Researcher: The target is a GLPGLI family protein from Elizabethkingia: MRKLIFILILSLFYSVKAQKNPVYRYVNISGHQGMTDEGNFRMMGEQNYLVILKDFEKEFKKINNGYNDYYRMYNLIGSVKKLTLYVSLIPKELVSEEDKARKEYRIFGDKRTLEVSYNLKTKKISKPKPSMILYDI

The starting nanobody, numbered sequentially along its chain, is: QVKLQESGGGLVQPGGSLRLSCASSVPFKSFLLMGWYRQAPGKQRELVAGILSSGSELYADSVKGRFTISRDDAKNTVFLQMNSLTTEDTAVYYCNALVGEKTLFRSYWGQGTQVTVSS

Folding the sequences together gives this model.
Amino acid sequence: MRKLIFILILSLFYSVKAQKNPVYRYVNISGHQGMTDEGNFRMMGEQNYLVILKDFEKEFKKINNGYNDYYRMYNLIGSVKKLTLYVSLIPKELVSEEDKARKEYRIFGDKRTLEVSYNLKTKKISKPKPSMILYDI
Amino acid sequence: QVKLQESGGGLVQPGGSLRLSCASSVPFKSFLLMGWYRQAPGKQRELVAGILSSGSELYADSVKGRFTISRDDAKNTVFLQMNSLTTEDTAVYYCNALVGEKTLFRSYWGQGTQVTVSS
Repeated sequence: MRKLIFILILSLFYSVKAQKNPVYRYVNISGHQGMTDEGNFRMMGEQNYLVILKDFEKEFKKINNGYNDYYRMYNLIGSVKKLTLYVSLIPKELVSEEDKARKEYRIFGDKRTLEVSYNLKTKKISKPKPSMILYDI
Repeated sequence: QVKLQESGGGLVQPGGSLRLSCASSVPFKSFLLMGWYRQAPGKQRELVAGILSSGSELYADSVKGRFTISRDDAKNTVFLQMNSLTTEDTAVYYCNALVGEKTLFRSYWGQGTQVTVSS
């Protein structure tokens, strides 16, 4: 009980130290444009995080040719025991031309936006499911 | 504390081969990623090859088909076999490990080994 609370506190502390209000960075991973939380780069190391994202896109290309008509929002969450990459797939048609020009792909509340999770240990990618809400908090 | 030591660098002629090794001072119980990076003078450090705990391997486009990453988990060692070397492969090569420590990951770098490809 106390050990689980301590682990949760350390995870929260690390997240809070890295990013209270997310700062998103544009990325292009294997030809796919997207954004990711700047804090993920800080947590894992710049080059190591890029390798993780490239690994996902390599595996994801095997599924429906990698969903080419979607922007990505990458978010790496978890700890040593369980580390999961969550990827929101945002249909390019939903992003205004103004937002595309600013490289800002976030939107709210559209059922055509999908989410997958990628287990880095097993290489399993979840079945895409509608993502009900995208936050910019 | 994890300490990484590279070896196997040196001078080689174009078309030659080298095998780099990176040994850890402690066992990797829970690593996520090990890899080789290189830095040529005046350039930024770049990924050469990486291997994830899942067994996934990733290569820079410039080295695909020529370089092979592999690991020996019993010896906590990662290798880089470099074949068909060119002068553009000349750089200091660094080993990196992203290692699980309790609940968090931590990144460790080796000191580097020089690879020089010259006729």

Modeller: All structures and effects on binding here are a prediction model's estimates, plausible perhaps, but not measured.

Researcher: What does L58H do, in the nanobody's CDR2?

Modeller: Leu58 rests against the target's Val51, Lys54 and Asp55, on a helix. The mutation is predicted to be advantageous, and this variant becomes the current lead. His58 keeps those neighbours and adds a hydrogen bond to Asp55, which leucine cannot offer and which probably explains the gain. Elsewhere, framework Leu47 picks up target Gln47, while binder Ser54 lets go of target Lys121.

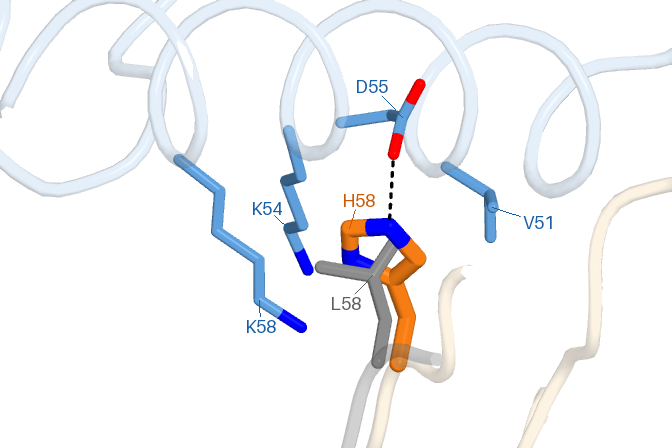
L58H, with the old side chain gray, the new one orange, and target Val51, Lys54, Asp55 and Lys58 blue. Dashes in these pictures mark polar contacts in a single prediction; the description keeps to bonds found in a majority of the models.

Researcher: Ser54, also in CDR2, touches target Lys123. What about S54D?

Modeller: It is far inferior by the score, and the nanobody can no longer be placed reliably. An acid beside lysine looks attractive, but the larger side chain may not fit, and target Asp55 is also close.

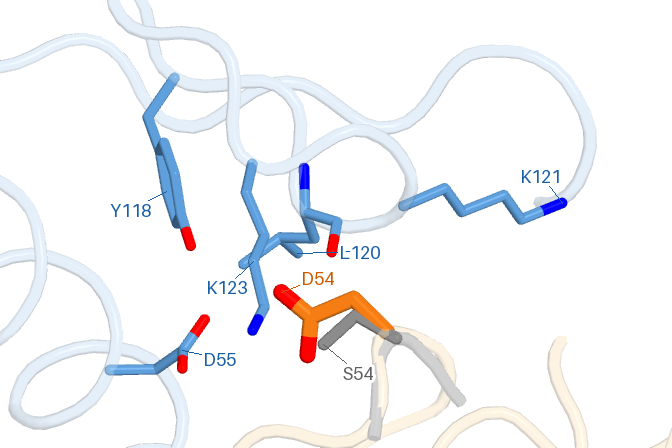
S54D overlaid on the earlier pose, near target Asp55, Lys121 and Lys123.

Researcher: And G100L+T103G in CDR3, where both original residues only graze target Val80?

Modeller: The pair is predicted to strengthen binding and joins His58 in the current lead. Leu100 lies against target Gly78 and Ser79, while Gly103 makes only glancing contact. Binder Leu32 gains target Leu83, and binder Phe105 exchanges target Val80 for Leu76, though contacts with target Lys58 and Asn48 are lost. Better hydrophobic coverage of the target's strands may be the reason, but neither mutation can be credited alone.

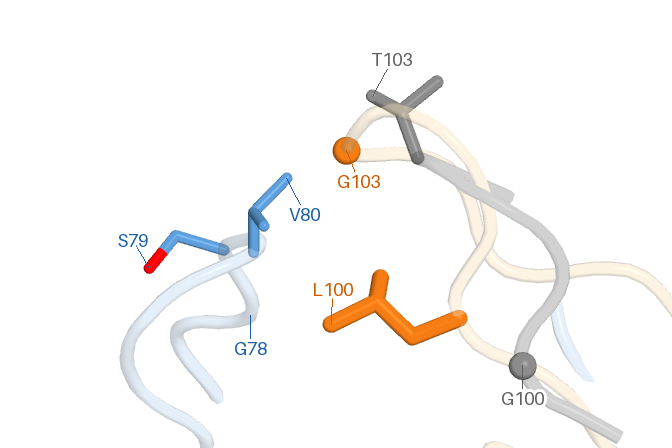
G100L+T103G beside target Gly78, Ser79 and Val80.

Researcher: How does S56R+L98V fare?

Modeller: Ser56 in CDR2 hydrogen-bonds to target Asp55, and Leu98 in CDR3 sits against target Met44. Replacing both is predicted to be very damaging. No dependable binding pose emerges, so the contacts cannot say which mutation is responsible.

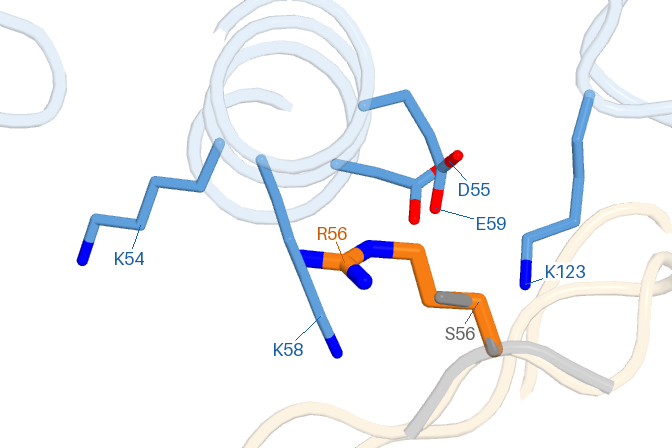
S56R overlaid on the earlier pose, among target Asp55, Lys58, Glu59 and Lys123.

Researcher: What if S56R comes alone, replacing that serine bonded to target Asp55?

Modeller: Predicted binding weakens sharply. Arg56 forms salt bridges with target Asp55 and Glu59, but also approaches the positive Lys58, Lys62 and Lys123. Binder His58 loses its hold on target Lys54 and Asp55, hydrogen bond included. In this background, those costs may outweigh the salt bridges.

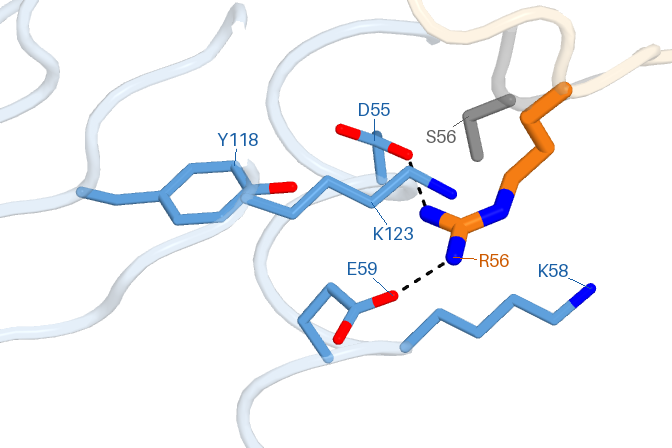
S56R with target Asp55, Lys58, Glu59 and Lys123.

Researcher: Arg106 in CDR3 has no lasting contact with the target. What happens with R106S?

Modeller: It is predicted to be tolerated, without a gain, so the current lead keeps arginine. Serine finds no steady partner either, which likely explains the indifference.

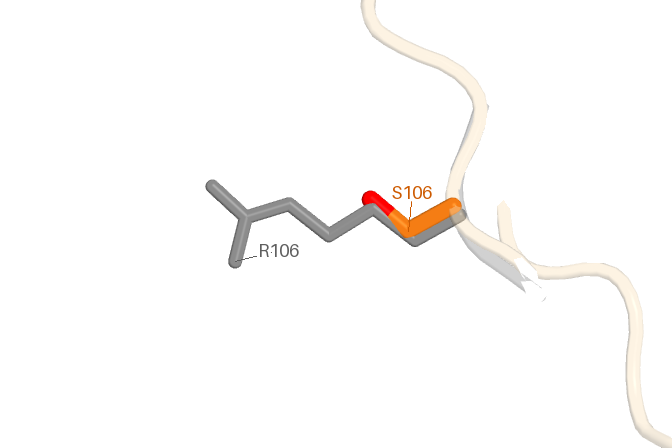
R106S, with no target residue near enough to draw.

Researcher: What about S54I? In the current lead, Ser54 touches target Lys121 and Lys123.

Modeller: This variant is much inferior by the score and has no trustworthy pose. Since both an acidic and a hydrophobic replacement fare badly, the spot probably suits something as small as serine.

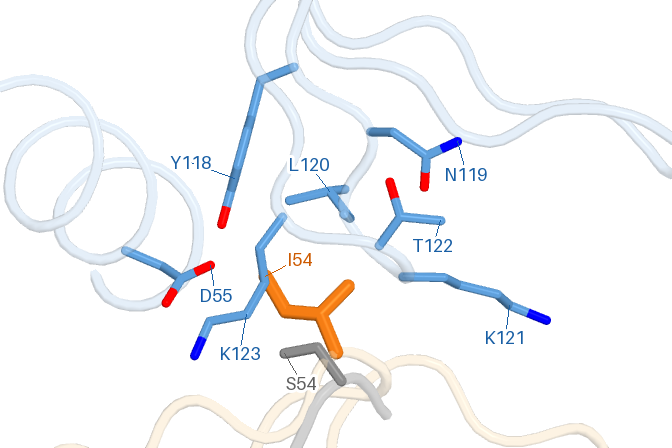
S54I overlaid on the earlier pose, near target Asp55, Leu120, Lys121 and Lys123.

Researcher: And L98V by itself, shortening the leucine against target Met44?

Modeller: It comes out about level by the score and is not carried forward. Val98 still reaches Met44 and also meets target Asn48, so a smaller aliphatic residue seems sufficient. That points to S56R as the main liability in the earlier pair.

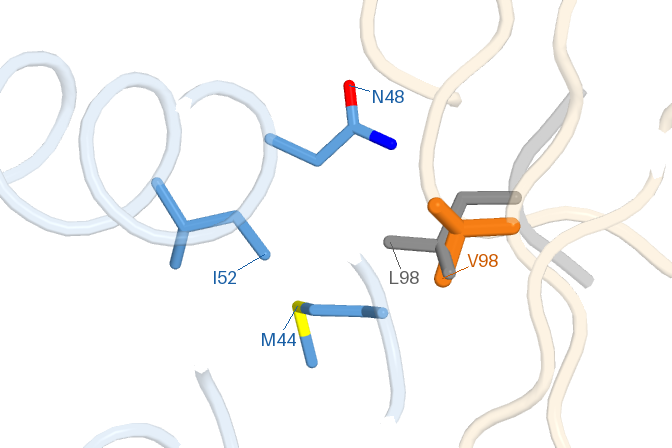
L98V beside target Met44, Asn48 and Ile52.

Researcher: Ser53 in CDR2 just brushes Leu120 and Lys121 in a target loop. What does S53A do?

Modeller: Predicted binding is essentially unchanged, and the current lead stays. Ala53 still skims Lys121, suggesting that the serine hydroxyl contributes little.

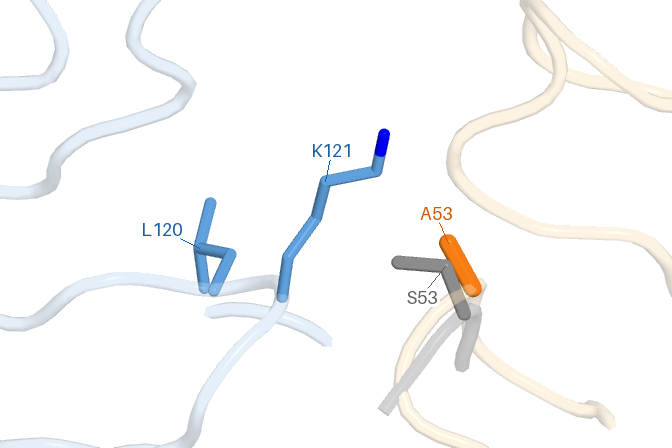
S53A beside target Leu120 and Lys121.

Researcher: And S53G, at that same lightly touching serine?

Modeller: That is predicted to weaken binding. Gly53 has no persistent contact with the target. Removing the side chain may sacrifice a useful touch or leave CDR2 too flexible.

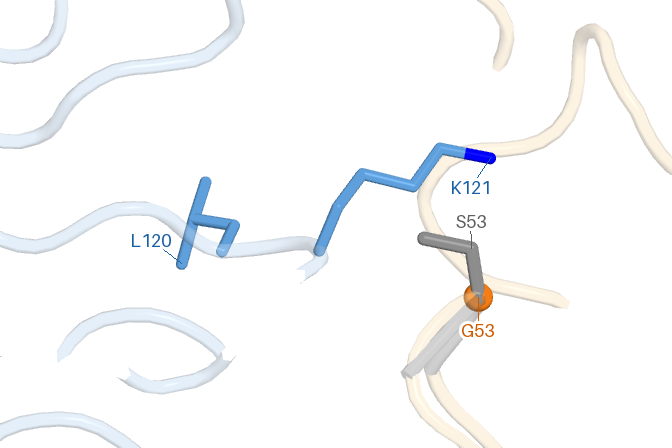
S53G beside target Leu120 and Lys121.

Researcher: What comes of S56R+N96Q?

Modeller: Both original residues make hydrogen bonds, Ser56 to target Asp55 and CDR3's Asn96 to target Asn48. The combination is predicted to be severely damaging and leaves the pose uncertain. S56R alone is already costly in this background, so the effect of lengthening Asn96 is unresolved.

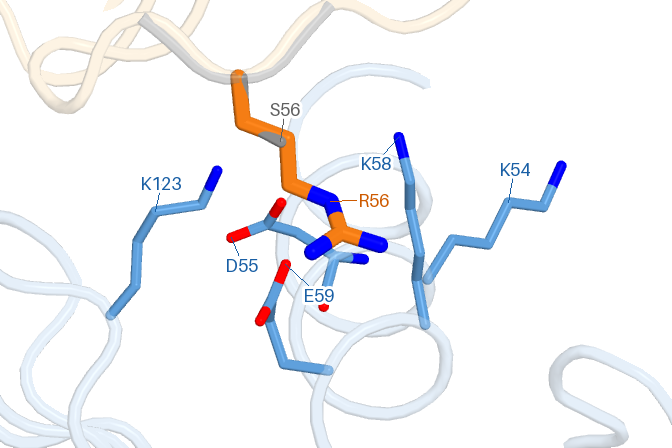
S56R from S56R+N96Q, overlaid on the earlier pose near target Asp55, Lys58 and Glu59.

Researcher: How about L52I+H58Y+N96L+F105N?

Modeller: In CDR2, Leu52 leans on target Asp55 and His58 hydrogen-bonds to it. In CDR3, Asn96 bonds to target Asn48, and Phe105 nestles among target Met43, Met44, Leu76, Gly78 and Leu83. By the score, the variant is greatly inferior, with no reliable placement. Taking an aromatic ring out of a greasy patch and removing a hydrogen-bonding amide are plausible costs, though neither is isolated.

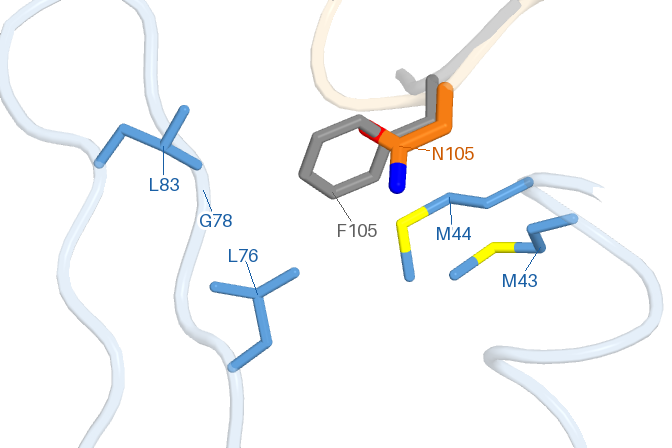
F105N overlaid on the earlier pose, among target Met43, Met44, Leu76, Gly78 and Leu83.

Researcher: What does L52V do alone, at the leucine against target Asp55?

Modeller: It is predicted to weaken binding substantially. Val52 still touches Asp55, and the only contact lost is between binder Leu100 and target Gly78, so the contacts do not explain a drop this large. Leucine's reach or shape may matter.

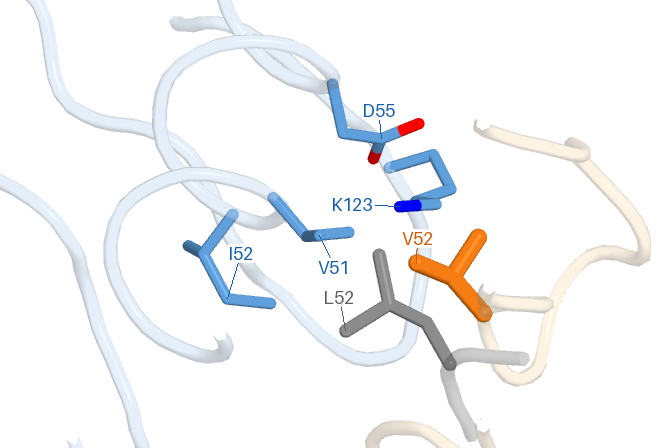
L52V with target Val51, Ile52, Asp55 and Lys123.

Researcher: And K29Y+L32F+L52H+S54W?

Modeller: In CDR1, Lys29 grazes target Lys121, and Leu32 contacts target Ile52, Leu83 and Leu120. Binder Leu52 meets target Asp55, and Ser54 meets target Lys121 and Lys123. The set is predicted to be highly damaging, and no convincing complex forms. The new rings may crowd the interface. Trouble from Trp54 would fit the other replacements there, but blame cannot be assigned.

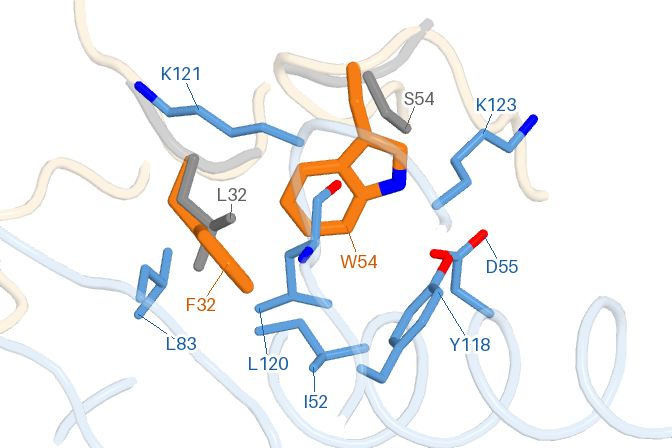
S54W and L32F overlaid on the earlier pose, near target Ile52, Leu83, Leu120 and Lys121.

Researcher: What about L52N+S53D+L98Y+S107D?

Modeller: Binder Leu52 and Leu98 rest on target Asp55 and Met44, respectively. Ser53 skims target Leu120 and Lys121, and CDR3's Ser107 skims target Met44 and Asn48. Predicted binding falls steeply, and the pose is unresolved. Placing acids beside hydrophobic residues could contribute, as could losing Leu52.

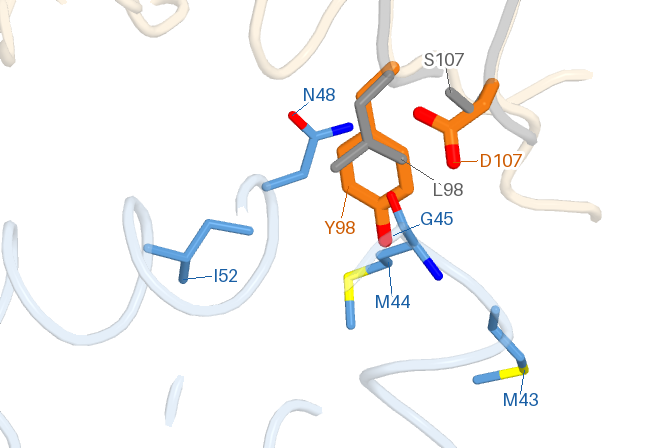
L98Y and S107D overlaid on the earlier pose, near target Met43, Met44 and Asn48.

Researcher: How does S53Y+H58Y+N96Q+L100N compare?

Modeller: Binder Ser53 lightly touches the target loop, His58 and Asn96 bond to target Asp55 and Asn48, and Leu100 covers target Gly78 and Ser79. This variant is far inferior by the score. Tyr53 settles against target Lys121, but Tyr58 retains only target Val51, and Gln96 and Asn100 make just faint contact. The lost hydrogen bonds and looser strand packing probably add up.

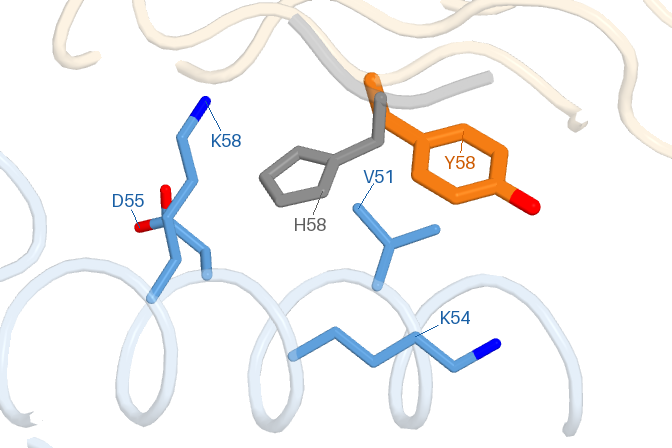
H58Y beside target Val51, Lys54, Asp55 and Lys58.

Researcher: And L32V+S53I+S56R+S107Q?

Modeller: Binder Leu32 contacts target Ile52, Leu83 and Leu120, and Ser56 bonds to target Asp55. Ser53 only brushes target Leu120 and Lys121, as Ser107 does target Met44 and Asn48. Together the mutations are predicted to be advantageous, making this the current lead.

Val32 has only light contact, but Ile53 presses against target Leu83, Leu120 and Lys121. Gln107 hydrogen-bonds to target Asn48 and the Met44 backbone. Binder Leu52 gains target Val51, and Leu100 gains target Leu83. Arg56 again bridges to target Asp55 and Glu59, now also bonding to the Asp55 backbone, while the lysines remain close and binder His58 again loses its hydrogen bond. The added packing and bonds may offset arginine's costs, but no single mutation can take the credit.

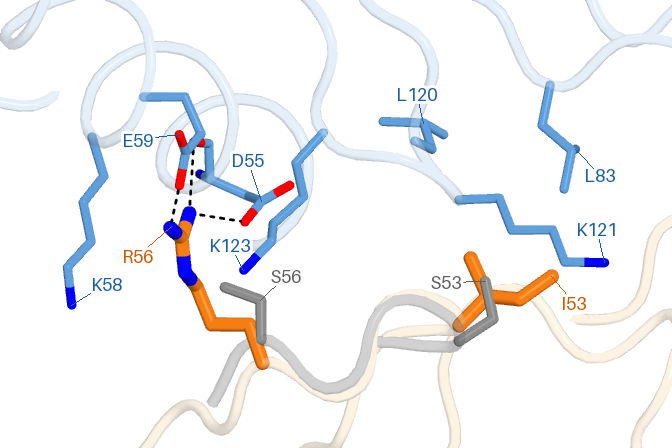
S56R and S53I with target Asp55, Glu59, Leu83, Leu120 and Lys121.

Researcher: Which design is best overall?

Modeller: That last variant, which carries L32V+S53I+S56R+L58H+G100L+T103G+S107Q. It is far superior to the start by the score, and its interface is predicted with confidence. Its sequence is: QVKLQESGGGLVQPGGSLRLSCASSVPFKSFVLMGWYRQAPGKQRELVAGILISGREHYADSVKGRFTISRDDAKNTVFLQMNSLTTEDTAVYYCNALVLEKGLFRQYWGQGTQVTVSS

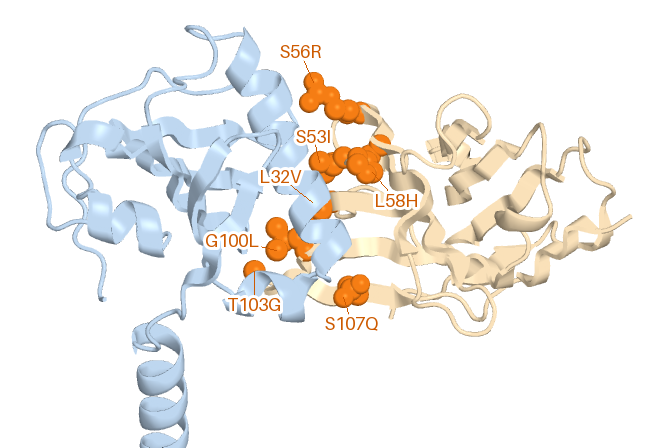
The final complex, with the target pale blue, the binder pale orange, and side chains that differ from the start as orange spheres.

Researcher: So what does this target want from a binder?

Modeller: The predictions favor hydrophobic packing combined with well-placed hydrogen bonds. Binder Phe105, Leu100, Ile53 and Leu98 cover target Met43, Met44, Leu76, Leu83 and Leu120, with valine tolerated at 98 in an earlier lead. Target Asn48 takes polar partners in binder Tyr37, Asn96 and Gln107, while binder Leu33, Leu52 and His58 cover target Val51. Target Asp55 suits a hydrogen-bond donor, supplied either by His58 and Ser56 or by Arg56, although arginine is favored only alongside L32V+S53I+S107Q.

They also favor keeping the binder's Leu52 and small Ser54, and avoiding glycine at 53. Replacing Asn96 or Phe105 looks risky, though that evidence comes only from combined mutations. Near the target's mixed charges, from Asp55 to Lys62 and at Lys123, a possible salt bridge is not enough by itself to improve predicted binding.